An arginine projects from a helix in the middle of this site, with a glutamate beside it and a valine and a leucine just before it. Loops and a short stretch of sheet lie to one side, and more helical surface to the other. The target is a polyketide cyclase/dehydrase/lipid transport protein from Kribbella, possibly a single domain of it, and the binder is an antibody Fv.

Target sequence: MQQKVYCASAAGDVYRAVSTVLGRERFWAESAPESGGAISFVLADGRTDTSPLEEAVPDRRYQLRYFGRRLTFTFTPADPGTDLTVDFDDPADAPEFVSLLLRLKASVDFGVDLRNHDAARSTSYADS

Starting Fv: VH: EVQLQQSGPELVKPGASVKISCKASGYTFTYKYINWMKQSPEKSLEWIGEIIAILDTTTDNQKFKAKATLTVDKSSSTAYMQLKSLTSEDSAVYYCARGSPEYWGQGTSVTVSS VL: DIVLTQSPASLAVSLGQRATISCRASESFGFGGPVDLQWYQQKPGQPPKVLIYAVSLRNSGVPARFSGSGSGTDFSLNIHPVEEDDIAMYFCQQYGEYSITFGGGTKLEIK

A model of the two together, with the target as the first chain:
Amino acid sequence: MQQKVYCASAAGDVYRAVSTVLGRERFWAESAPESGGAISFVLADGRTDTSPLEEAVPDRRYQLRYFGRRLTFTFTPADPGTDLTVDFDDPADAPEFVSLLLRLKASVDFGVDLRNHDAARSTSYADS
Amino acid sequence: EVQLQQSGPELVKPGASVKISCKASGYTFTYKYINWMKQSPEKSLEWIGEIIAILDTTTDNQKFKAKATLTVDKSSSTAYMQLKSLTSEDSAVYYCARGSPEYWGQGTSVTVSS
Amino acid sequence: DIVLTQSPASLAVSLGQRATISCRASESFGFGGPVDLQWYQQKPGQPPKVLIYAVSLRNSGVPARFSGSGSGTDFSLNIHPVEEDDIAMYFCQQYGEYSITFGGGTKLEIK
Repeated sequence: MQQKVYCASAAGDVYRAVSTVLGRERFWAESAPESGGAISFVLADGRTDTSPLEEAVPDRRYQLRYFGRRLTFTFTPADPGTDLTVDFDDPADAPEFVSLLLRLKASVDFGVDLRNHDAARSTSYADS
Repeated sequence: EVQLQQSGPELVKPGASVKISCKASGYTFTYKYINWMKQSPEKSLEWIGEIIAILDTTTDNQKFKAKATLTVDKSSSTAYMQLKSLTSEDSAVYYCARGSPEYWGQGTSVTVSS
Repeated sequence: DIVLTQSPASLAVSLGQRATISCRASESFGFGGPVDLQWYQQKPGQPPKVLIYAVSLRNSGVPARFSGSGSGTDFSLNIHPVEEDDIAMYFCQQYGEYSITFGGGTKLEIK
């Protein structure tokens, strides 16, 4: 299953927003540091996972096993900007990963965090 | 309105211990790392370690492993750093900071003198 | 640990001109790993504040006159145009797999 968005930002900037701890913490997770080849996620609903990093090709591809699910980001220069693609196995996960892509676009292109940051609004909210 | 409020200045004698507090508000304390830094009078910054309550984990800079102990109190949303066996080389401003790091407390001055 | 060497230690720049601060790492960040290099501003009597993260991404609320760039072991912070409010210490920092390290700092003044 593949989902795609256009980012006005350069591929290197979008890649580093995904591949760095402060980048991930701007749109993806409450905490997401990397150690020992894995990312330690803490999500807004309190779920945690040590998600192994499977592949990192600078400015081009970033792949991890996110909460047991394979998740691959591809960053393709679009002159200008970047075509940002995510690949994942289960089509039922598409709402989650479309939300994640739009949060990433908002973060890199506009410096905006779309998350509600409200513990009472985590379970059934797409913007958690 | 994220705040990290550190305890006040400490003037202590060589060999003593001190415990610095860092009270957090305005976010879910247990979900984010608290990092500790030392800033020497010459302005150099050094990382001491990090702690995150939800994972019950710490990571320490080896240089400070015998010097500093990091703890948290979840019920008061407060992080602590205890410095022991103080010498004049420990005189510095100590910061707590949220995240990796992204938001810093106001700093705590520690002065070790006889 | 990765040693970060900043230059110059001190910089005086006229209002409206360009200030460039260099940060050199003793080795490349991780084989295939993320480039987690940040820039901080520290005004007198205040804690540091993040300006730039992940080499080139501006933190929320940071003016566009601040920009970061670099690759490999060589990174820079640019301030253009320099304004009076920019008088501060500037530090680079890396977030490594096993450690966080800081550059020695650069003092920016208006001449």

All structures and binding outcomes here come from computational prediction, and none is measured. HC and LC mark the binder's heavy and light chains, each numbered sequentially rather than by an antibody scheme, and residues without a chain label belong to the target. Each step is compared with the parent sequence, the best design up to that point.

The first step mutates HC tyrosine 31 to asparagine, HC serine 100 to alanine and LC glutamate 97 to aspartate. Predicted affinity is essentially unchanged. In CDR-H1, HC Tyr31 lies across Glu30, Val42, Ala44 and Gly46. Asparagine covers less of this patch and trades a hydrogen bond to the Gly46 backbone for one to Ala44. HC Ala100 keeps Leu22 but loses Val21, and LC Asp97 bonds to Ser35. These small exchanges may cancel, and the parent stays.

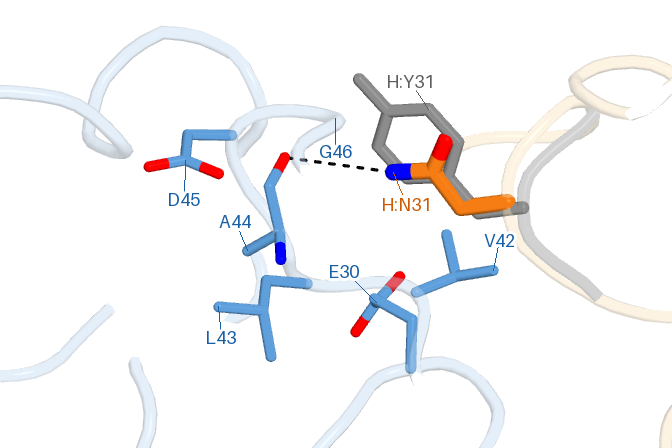
HC tyrosine 31 to asparagine near Glu30, Val42 and Ala44, with the old side chain gray, the new one orange and target residues blue. Throughout, dashed lines are the polar contacts of just the one model drawn; the description keeps to bonds found in a majority of the models.

Next come HC tyrosine 33 to leucine, HC proline 101 to valine, LC valine 35 to leucine and LC serine 60 to glycine. The calculation has no real preference, so none is kept. HC Leu33 still rests against Pro33 of the target loop and makes a backbone hydrogen bond to Ser31, suggesting that this spot does not need a ring. The other three positions hardly reach the target before or after.

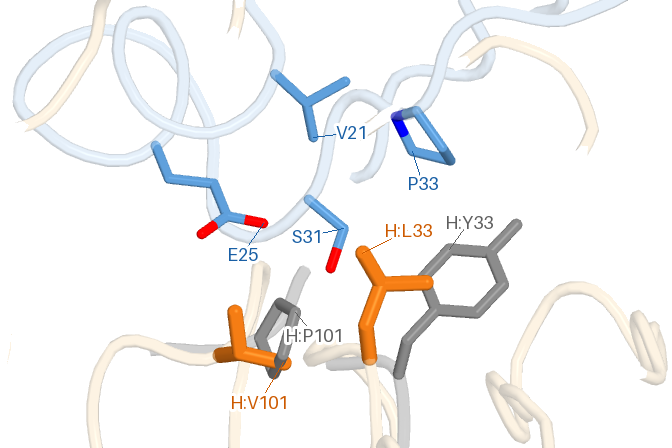
HC tyrosine 33 to leucine and HC proline 101 to valine, with Val21, Glu25, Ser31 and Pro33.

With HC tyrosine 31 to serine and LC tyrosine 95 to asparagine, predicted affinity again holds level. HC Ser31 gives up Val42, Ala44 and Gly46 but retains the backbone bond to Ser31 of the target. LC Asn95 keeps Val21 and loses Pro33. A new hydrogen bond from HC Ser100 to Glu25 may compensate, or these rings may contribute less than their size suggests. The parent is retained.

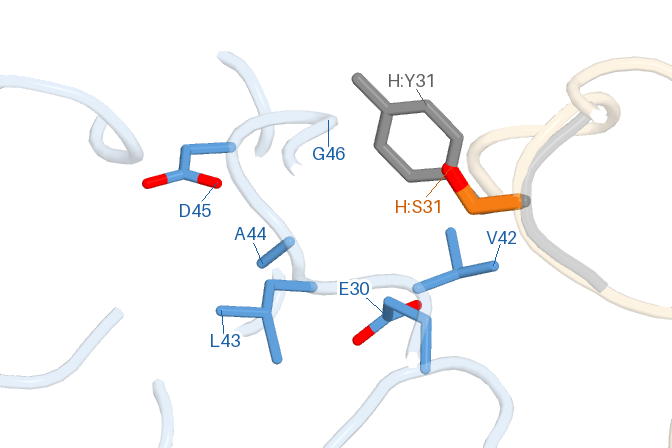
HC tyrosine 31 to serine, with Glu30, Val42, Ala44 and Gly46.

Mutating HC serine 100 to tyrosine and LC tyrosine 53 to arginine gives a much poorer predicted binder, which is dropped. The framework residue LC Tyr53 lies over Leu22, Gly23 and Arg26, where the lack of a side chain on glycine lets a flat ring approach the helix. Arginine keeps only Leu22 and brings a positive charge near Arg26. In CDR-H3, the bulky HC Tyr100 leaves Leu22 and reaches Pro33. Either change could disturb the centre of the site.

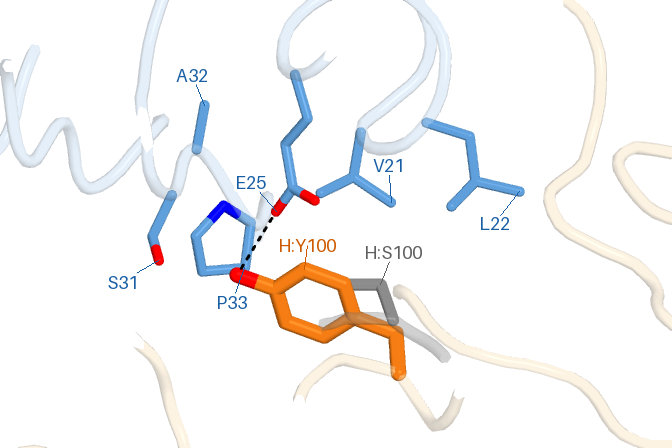
HC serine 100 to tyrosine, with Val21, Leu22, Glu25 and Pro33.

The following step combines HC tyrosine 33 to glutamine, LC valine 35 to proline and LC tyrosine 98 to glutamate. Predicted affinity rises, and all three enter the parent sequence. HC Gln33 leaves Ser31 and Pro33 and hydrogen bonds to Glu25, a natural partner for its amide. HC Ser100 also bonds to Glu25, while HC Ile52 takes up contact with Pro33. The LC positions have little target contact, so the glutamine is the likeliest contributor, though it is not tested alone.

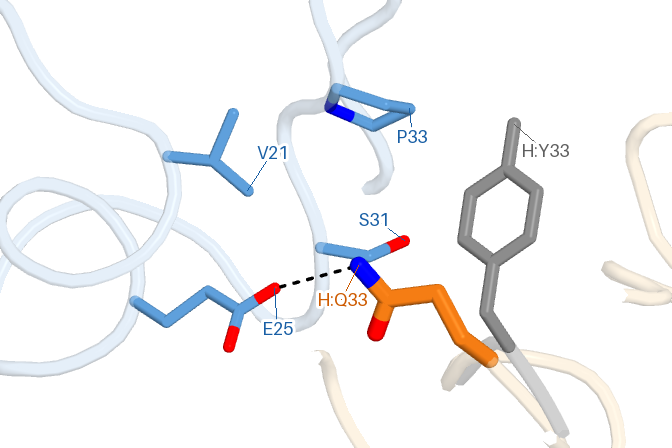
HC tyrosine 33 to glutamine, with Glu25, Ser31 and Pro33.

HC glycine 99 to glutamine, HC glutamate 102 to lysine, LC tyrosine 53 to glutamine and LC glutamate 97 to aspartate are together strongly disfavored by the calculation and left behind. Reversing the charge at HC 102 removes a salt bridge to Arg26. LC Gln53 hydrogen bonds to that arginine but no longer covers Leu22 or Gly23. LC Asp97 loses Ser35 and Gly36, and HC 99 stays marginal. The altered surroundings of Arg26 probably explain much of the loss.

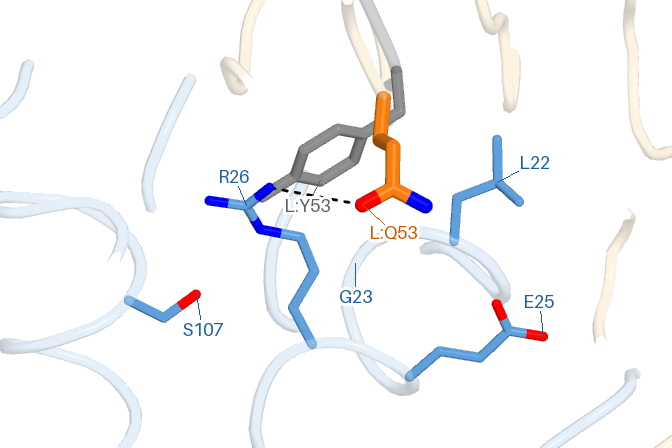
LC tyrosine 53 to glutamine, with Leu22, Gly23 and Arg26.

When HC lysine 32 to glutamate is paired with HC isoleucine 54 to methionine, predicted affinity falls sharply. HC Lys32 forms a salt bridge with Glu30, and the mutation puts two negative charges side by side instead. HC Met54 only grazes Val42, Gly46 and Thr48, the strand surface that isoleucine sits against. Repulsion and looser packing are both plausible costs, and the parent keeps both original residues.

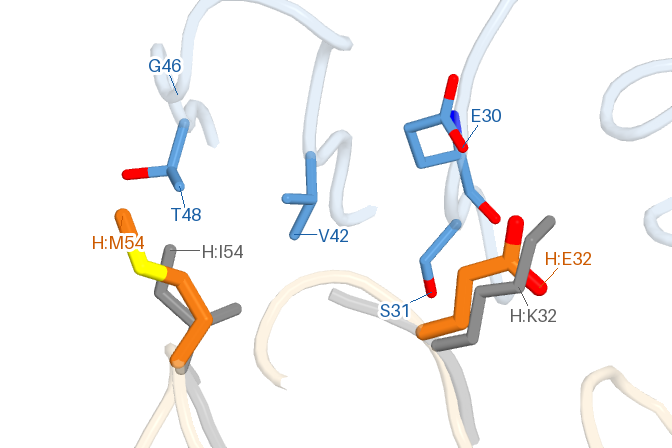
HC isoleucine 54 to methionine and HC lysine 32 to glutamate, with Glu30, Val42, Gly46 and Thr48.

LC valine 55 to leucine, LC leucine 57 to histidine and LC tyrosine 95 to phenylalanine make a far poorer predicted binder and are discarded. LC Leu55 still meets Arg16, and LC Phe95 still meets Val21. LC His57 gains Val108 and a hydrogen bond to the Asp13 backbone, but loses the leucine's nonpolar contact with Ala17. Elsewhere, LC Tyr53 slips off Gly23 and the Glu30 salt bridge opens. These modest shifts do not fully explain so large a drop.

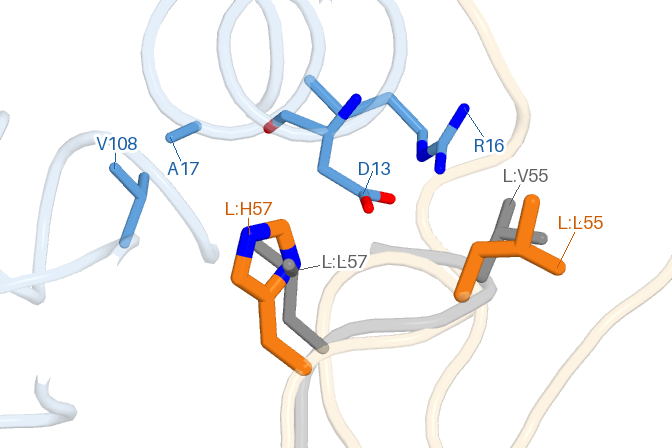
LC leucine 57 to histidine and LC valine 55 to leucine, with Asp13, Arg16, Ala17 and Val108.

Another step takes HC tyrosine 31 to histidine, HC leucine 55 to aspartate and LC serine 60 to lysine. Predicted affinity falls, so the parent stands. HC His31 retains much of the tyrosine's footprint, and LC 60 is peripheral. HC Asp55, however, loses Val42 and Thr48, whose methyl groups suit leucine better than a carboxylate. Since smaller residues at HC 31 were tolerated earlier, the aspartate is the stronger suspect.

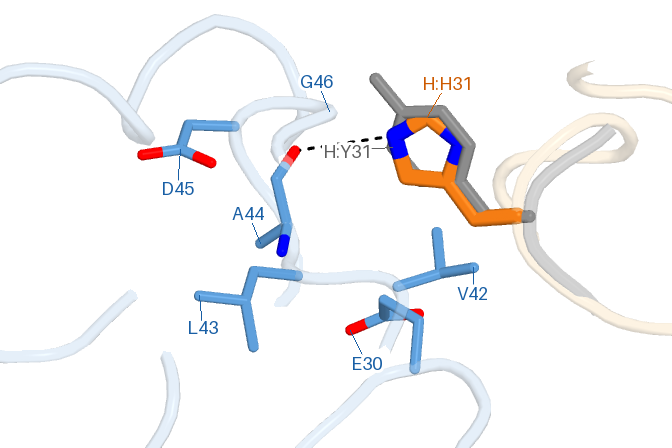
HC tyrosine 31 to histidine, with Glu30, Val42, Ala44 and Gly46.

The calculation disfavors LC glycine 32 to arginine combined with LC leucine 57 to glycine, and neither is kept. LC Arg32 gains a salt bridge to Glu34 and touches Leu53, but LC Gly57 has no side chain to cover Asp13 and Ala17. The salt bridges from HC Lys32 to Glu30 and from HC Glu102 to Arg26 also disappear. A new ion pair at the edge apparently cannot repay these losses.

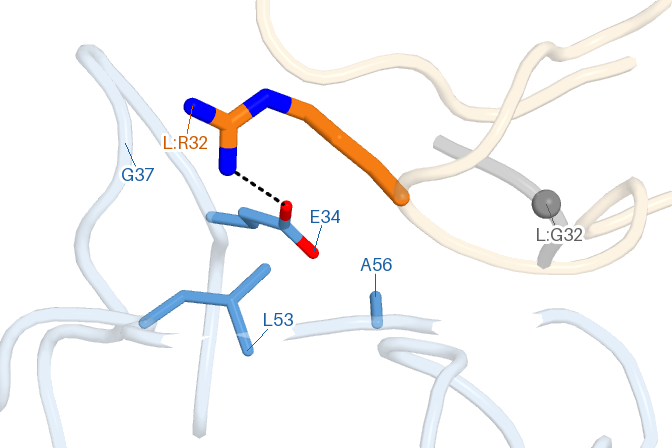
LC glycine 32 to arginine, with the old binder laid onto the new pose, near Glu34, Gly37, Leu53 and Ala56.

HC isoleucine 54 to serine, LC glycine 33 to asparagine and LC serine 60 to threonine yield an equivalent predicted binder, which does not replace the parent. HC Ser54 keeps only Val42, while its neighbour HC Leu55 extends to Pro33 and Ser40, perhaps making up the difference. LC Thr60 bonds to the Gly111 backbone, and LC Asn33 finds no lasting partner. A large hydrophobic residue at HC 54 seems dispensable here.

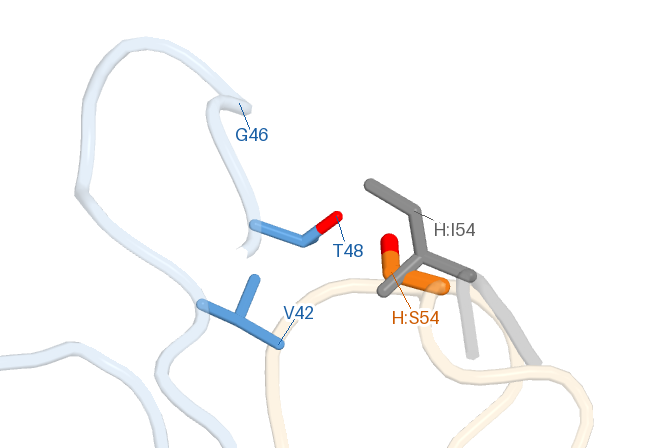
HC isoleucine 54 to serine, with Val42, Gly46 and Thr48.

Changing HC serine 100 to alanine and LC asparagine 59 to aspartate produces a better predicted binder, the new parent sequence. In the outgoing parent, LC Asn59 only brushes Arg26. Aspartate has nearly the same shape but adds a charge and forms a salt bridge. HC Ala100 gives up the hydrogen bond to Glu25 and sits loosely by Val21 and Leu22. This alanine also appeared in the neutral first step, which points toward the aspartate without isolating it.

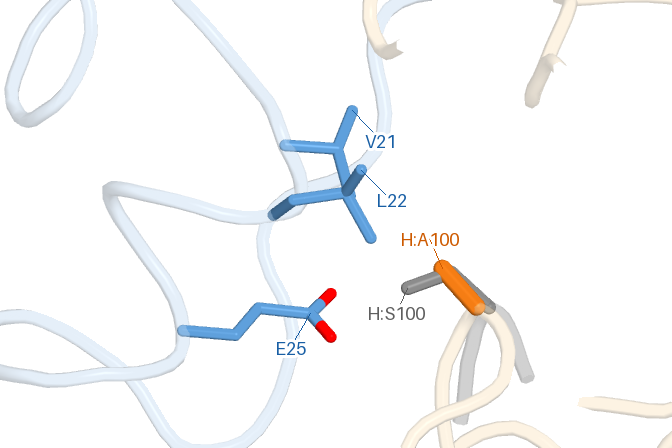
HC serine 100 to alanine, with Val21, Leu22 and Glu25.

After HC tyrosine 31 to lysine, LC tyrosine 53 to tryptophan and LC glutamate 97 to leucine, predicted affinity falls steeply, and the parent is kept. HC Lys31 makes much the same contacts as the earlier asparagine. LC Leu97 loses the hydrogen bond to the Gly36 backbone. LC Trp53 touches the same residues as tyrosine, but LC Leu57 loses Ala17 and LC Asp36 loses its bond to the Leu22 backbone. The larger ring may displace its neighbours, although the contacts leave the cause uncertain.

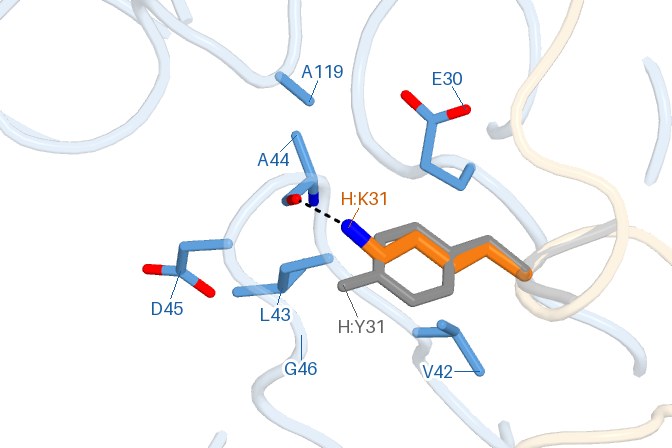
HC tyrosine 31 to lysine, with Glu30, Val42 and Ala44.

HC isoleucine 52 to leucine, HC threonine 57 to methionine, LC phenylalanine 31 to glycine and LC tyrosine 95 to arginine are favored by the calculation and carried forward together. HC Leu52 touches Ser31 as well as Pro33, and HC Met57 just reaches Pro33 and Ser40. LC Gly31 gives up Leu53, while LC Arg95 preserves contact with Val21. The Glu30 salt bridge, absent in the previous parent, returns. A closer fit around Pro33 may help, but no single mutation can be credited.

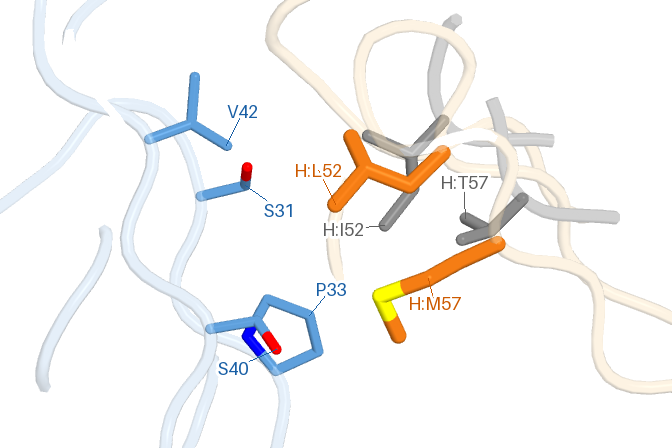
HC isoleucine 52 to leucine and HC threonine 57 to methionine, with Ser31, Pro33, Ser40 and Val42.

With HC glutamine 33 to arginine and HC alanine 100 to asparagine, the design is a poorer predicted binder and is set aside. HC Arg33 turns the hydrogen bond with Glu25 into a salt bridge, and HC Asn100 still touches Val21 and Leu22. However, HC Glu102 loses its bridge to Arg26 and lies near the like-charged Glu25. The two larger side chains may crowd this area and spoil an existing pairing.

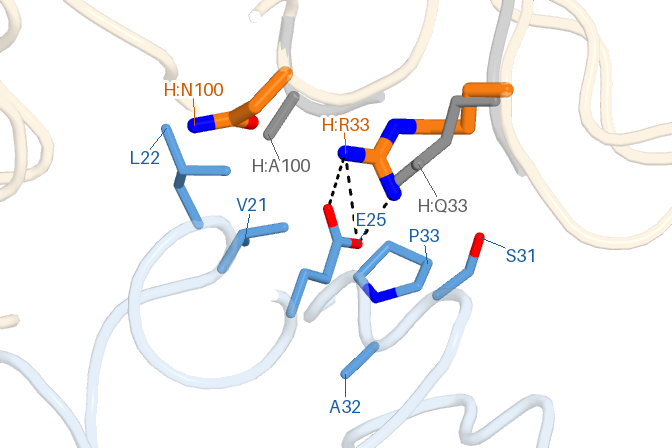
HC glutamine 33 to arginine and HC alanine 100 to asparagine, with Val21, Leu22 and Glu25.

Predicted affinity is next examined for LC serine 56 to threonine with LC leucine 57 to asparagine. It falls, and the parent remains. Threonine keeps the hydroxyl and the hydrogen bonds to Asp13 and Arg16. Asparagine is close to leucine in size but polar, and makes no sustained contact with Asp13 or Ala17. That lost nonpolar cover is the more likely cause.

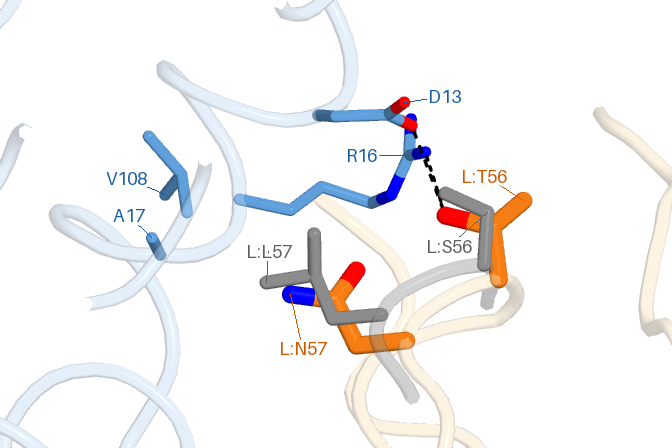
LC serine 56 to threonine and LC leucine 57 to asparagine, with Asp13, Arg16 and Ala17.

The combination of HC leucine 55 to isoleucine, LC tyrosine 53 to tryptophan and LC leucine 57 to alanine is disfavored by the calculation and not adopted. HC Ile55 holds Thr48 but loses Val42, so shape may matter there as well as hydrophobicity. LC Ala57 is too short to reach the helix. LC Trp53 extends to Ala17 in its place, but HC Glu102 loses both Leu22 and its salt bridge to Arg26.

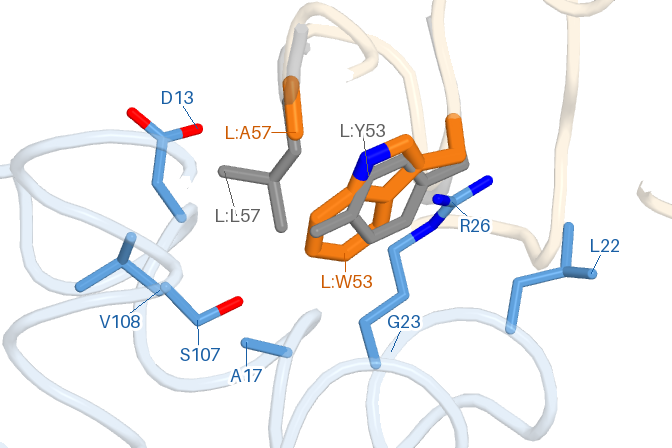
LC tyrosine 53 to tryptophan and LC leucine 57 to alanine, with Asp13, Ala17, Leu22, Gly23 and Arg26.

The best design overall is the parent sequence that introduced HC Leu52. It is a much better predicted binder than the start, with a confidently modelled interface. It carries Gln33, Leu52, Met57 and Ala100 in HC, and Gly31, Pro35, Asp59, Arg95 and Glu98 in LC.

Final Fv: VH: EVQLQQSGPELVKPGASVKISCKASGYTFTYKQINWMKQSPEKSLEWIGEILAILDMTTDNQKFKAKATLTVDKSSSTAYMQLKSLTSEDSAVYYCARGAPEYWGQGTSVTVSS VL: DIVLTQSPASLAVSLGQRATISCRASESFGGGGPPDLQWYQQKPGQPPKVLIYAVSLRDSGVPARFSGSGSGTDFSLNIHPVEEDDIAMYFCQQRGEESITFGGGTKLEIK

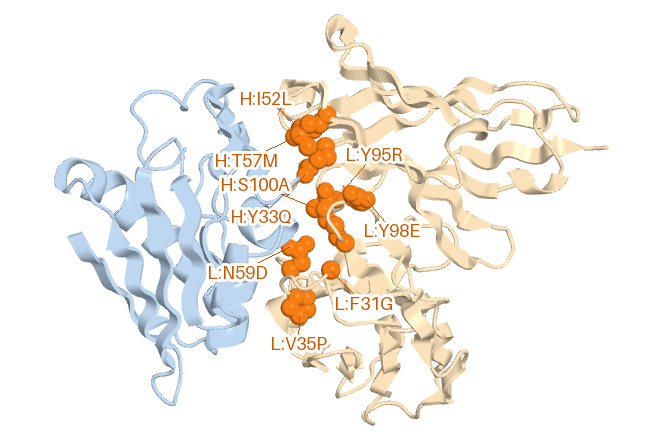
The final complex, with the target pale blue, the binder pale orange and side chains that differ from the start as orange spheres.

For this target, the predictions favor surrounding Arg26 with acids at HC 102 and LC 59 and a tyrosine at LC 53 that also covers Leu22 and Gly23. Along the Asp13 to Ala17 helix they favor leucine at LC 57, beside a hydroxyl at LC 56. Every design replacing LC Tyr53 or LC Leu57 is a poorer predicted binder, although each also carries other mutations. On the heavy chain, the preferred set is glutamine at HC 33 for Glu25, a small residue at HC 100 by Val21 and Leu22, leucine at HC 52 against Pro33, and leucine at HC 55 against Val42 and Thr48. HC 31, HC 54 and LC 95 accept some substitutions.

The predictions argue against an acid at HC 32 facing Glu30, positive charge near Arg26, bulk at HC 100, and new salt bridges that come at the expense of established central contacts.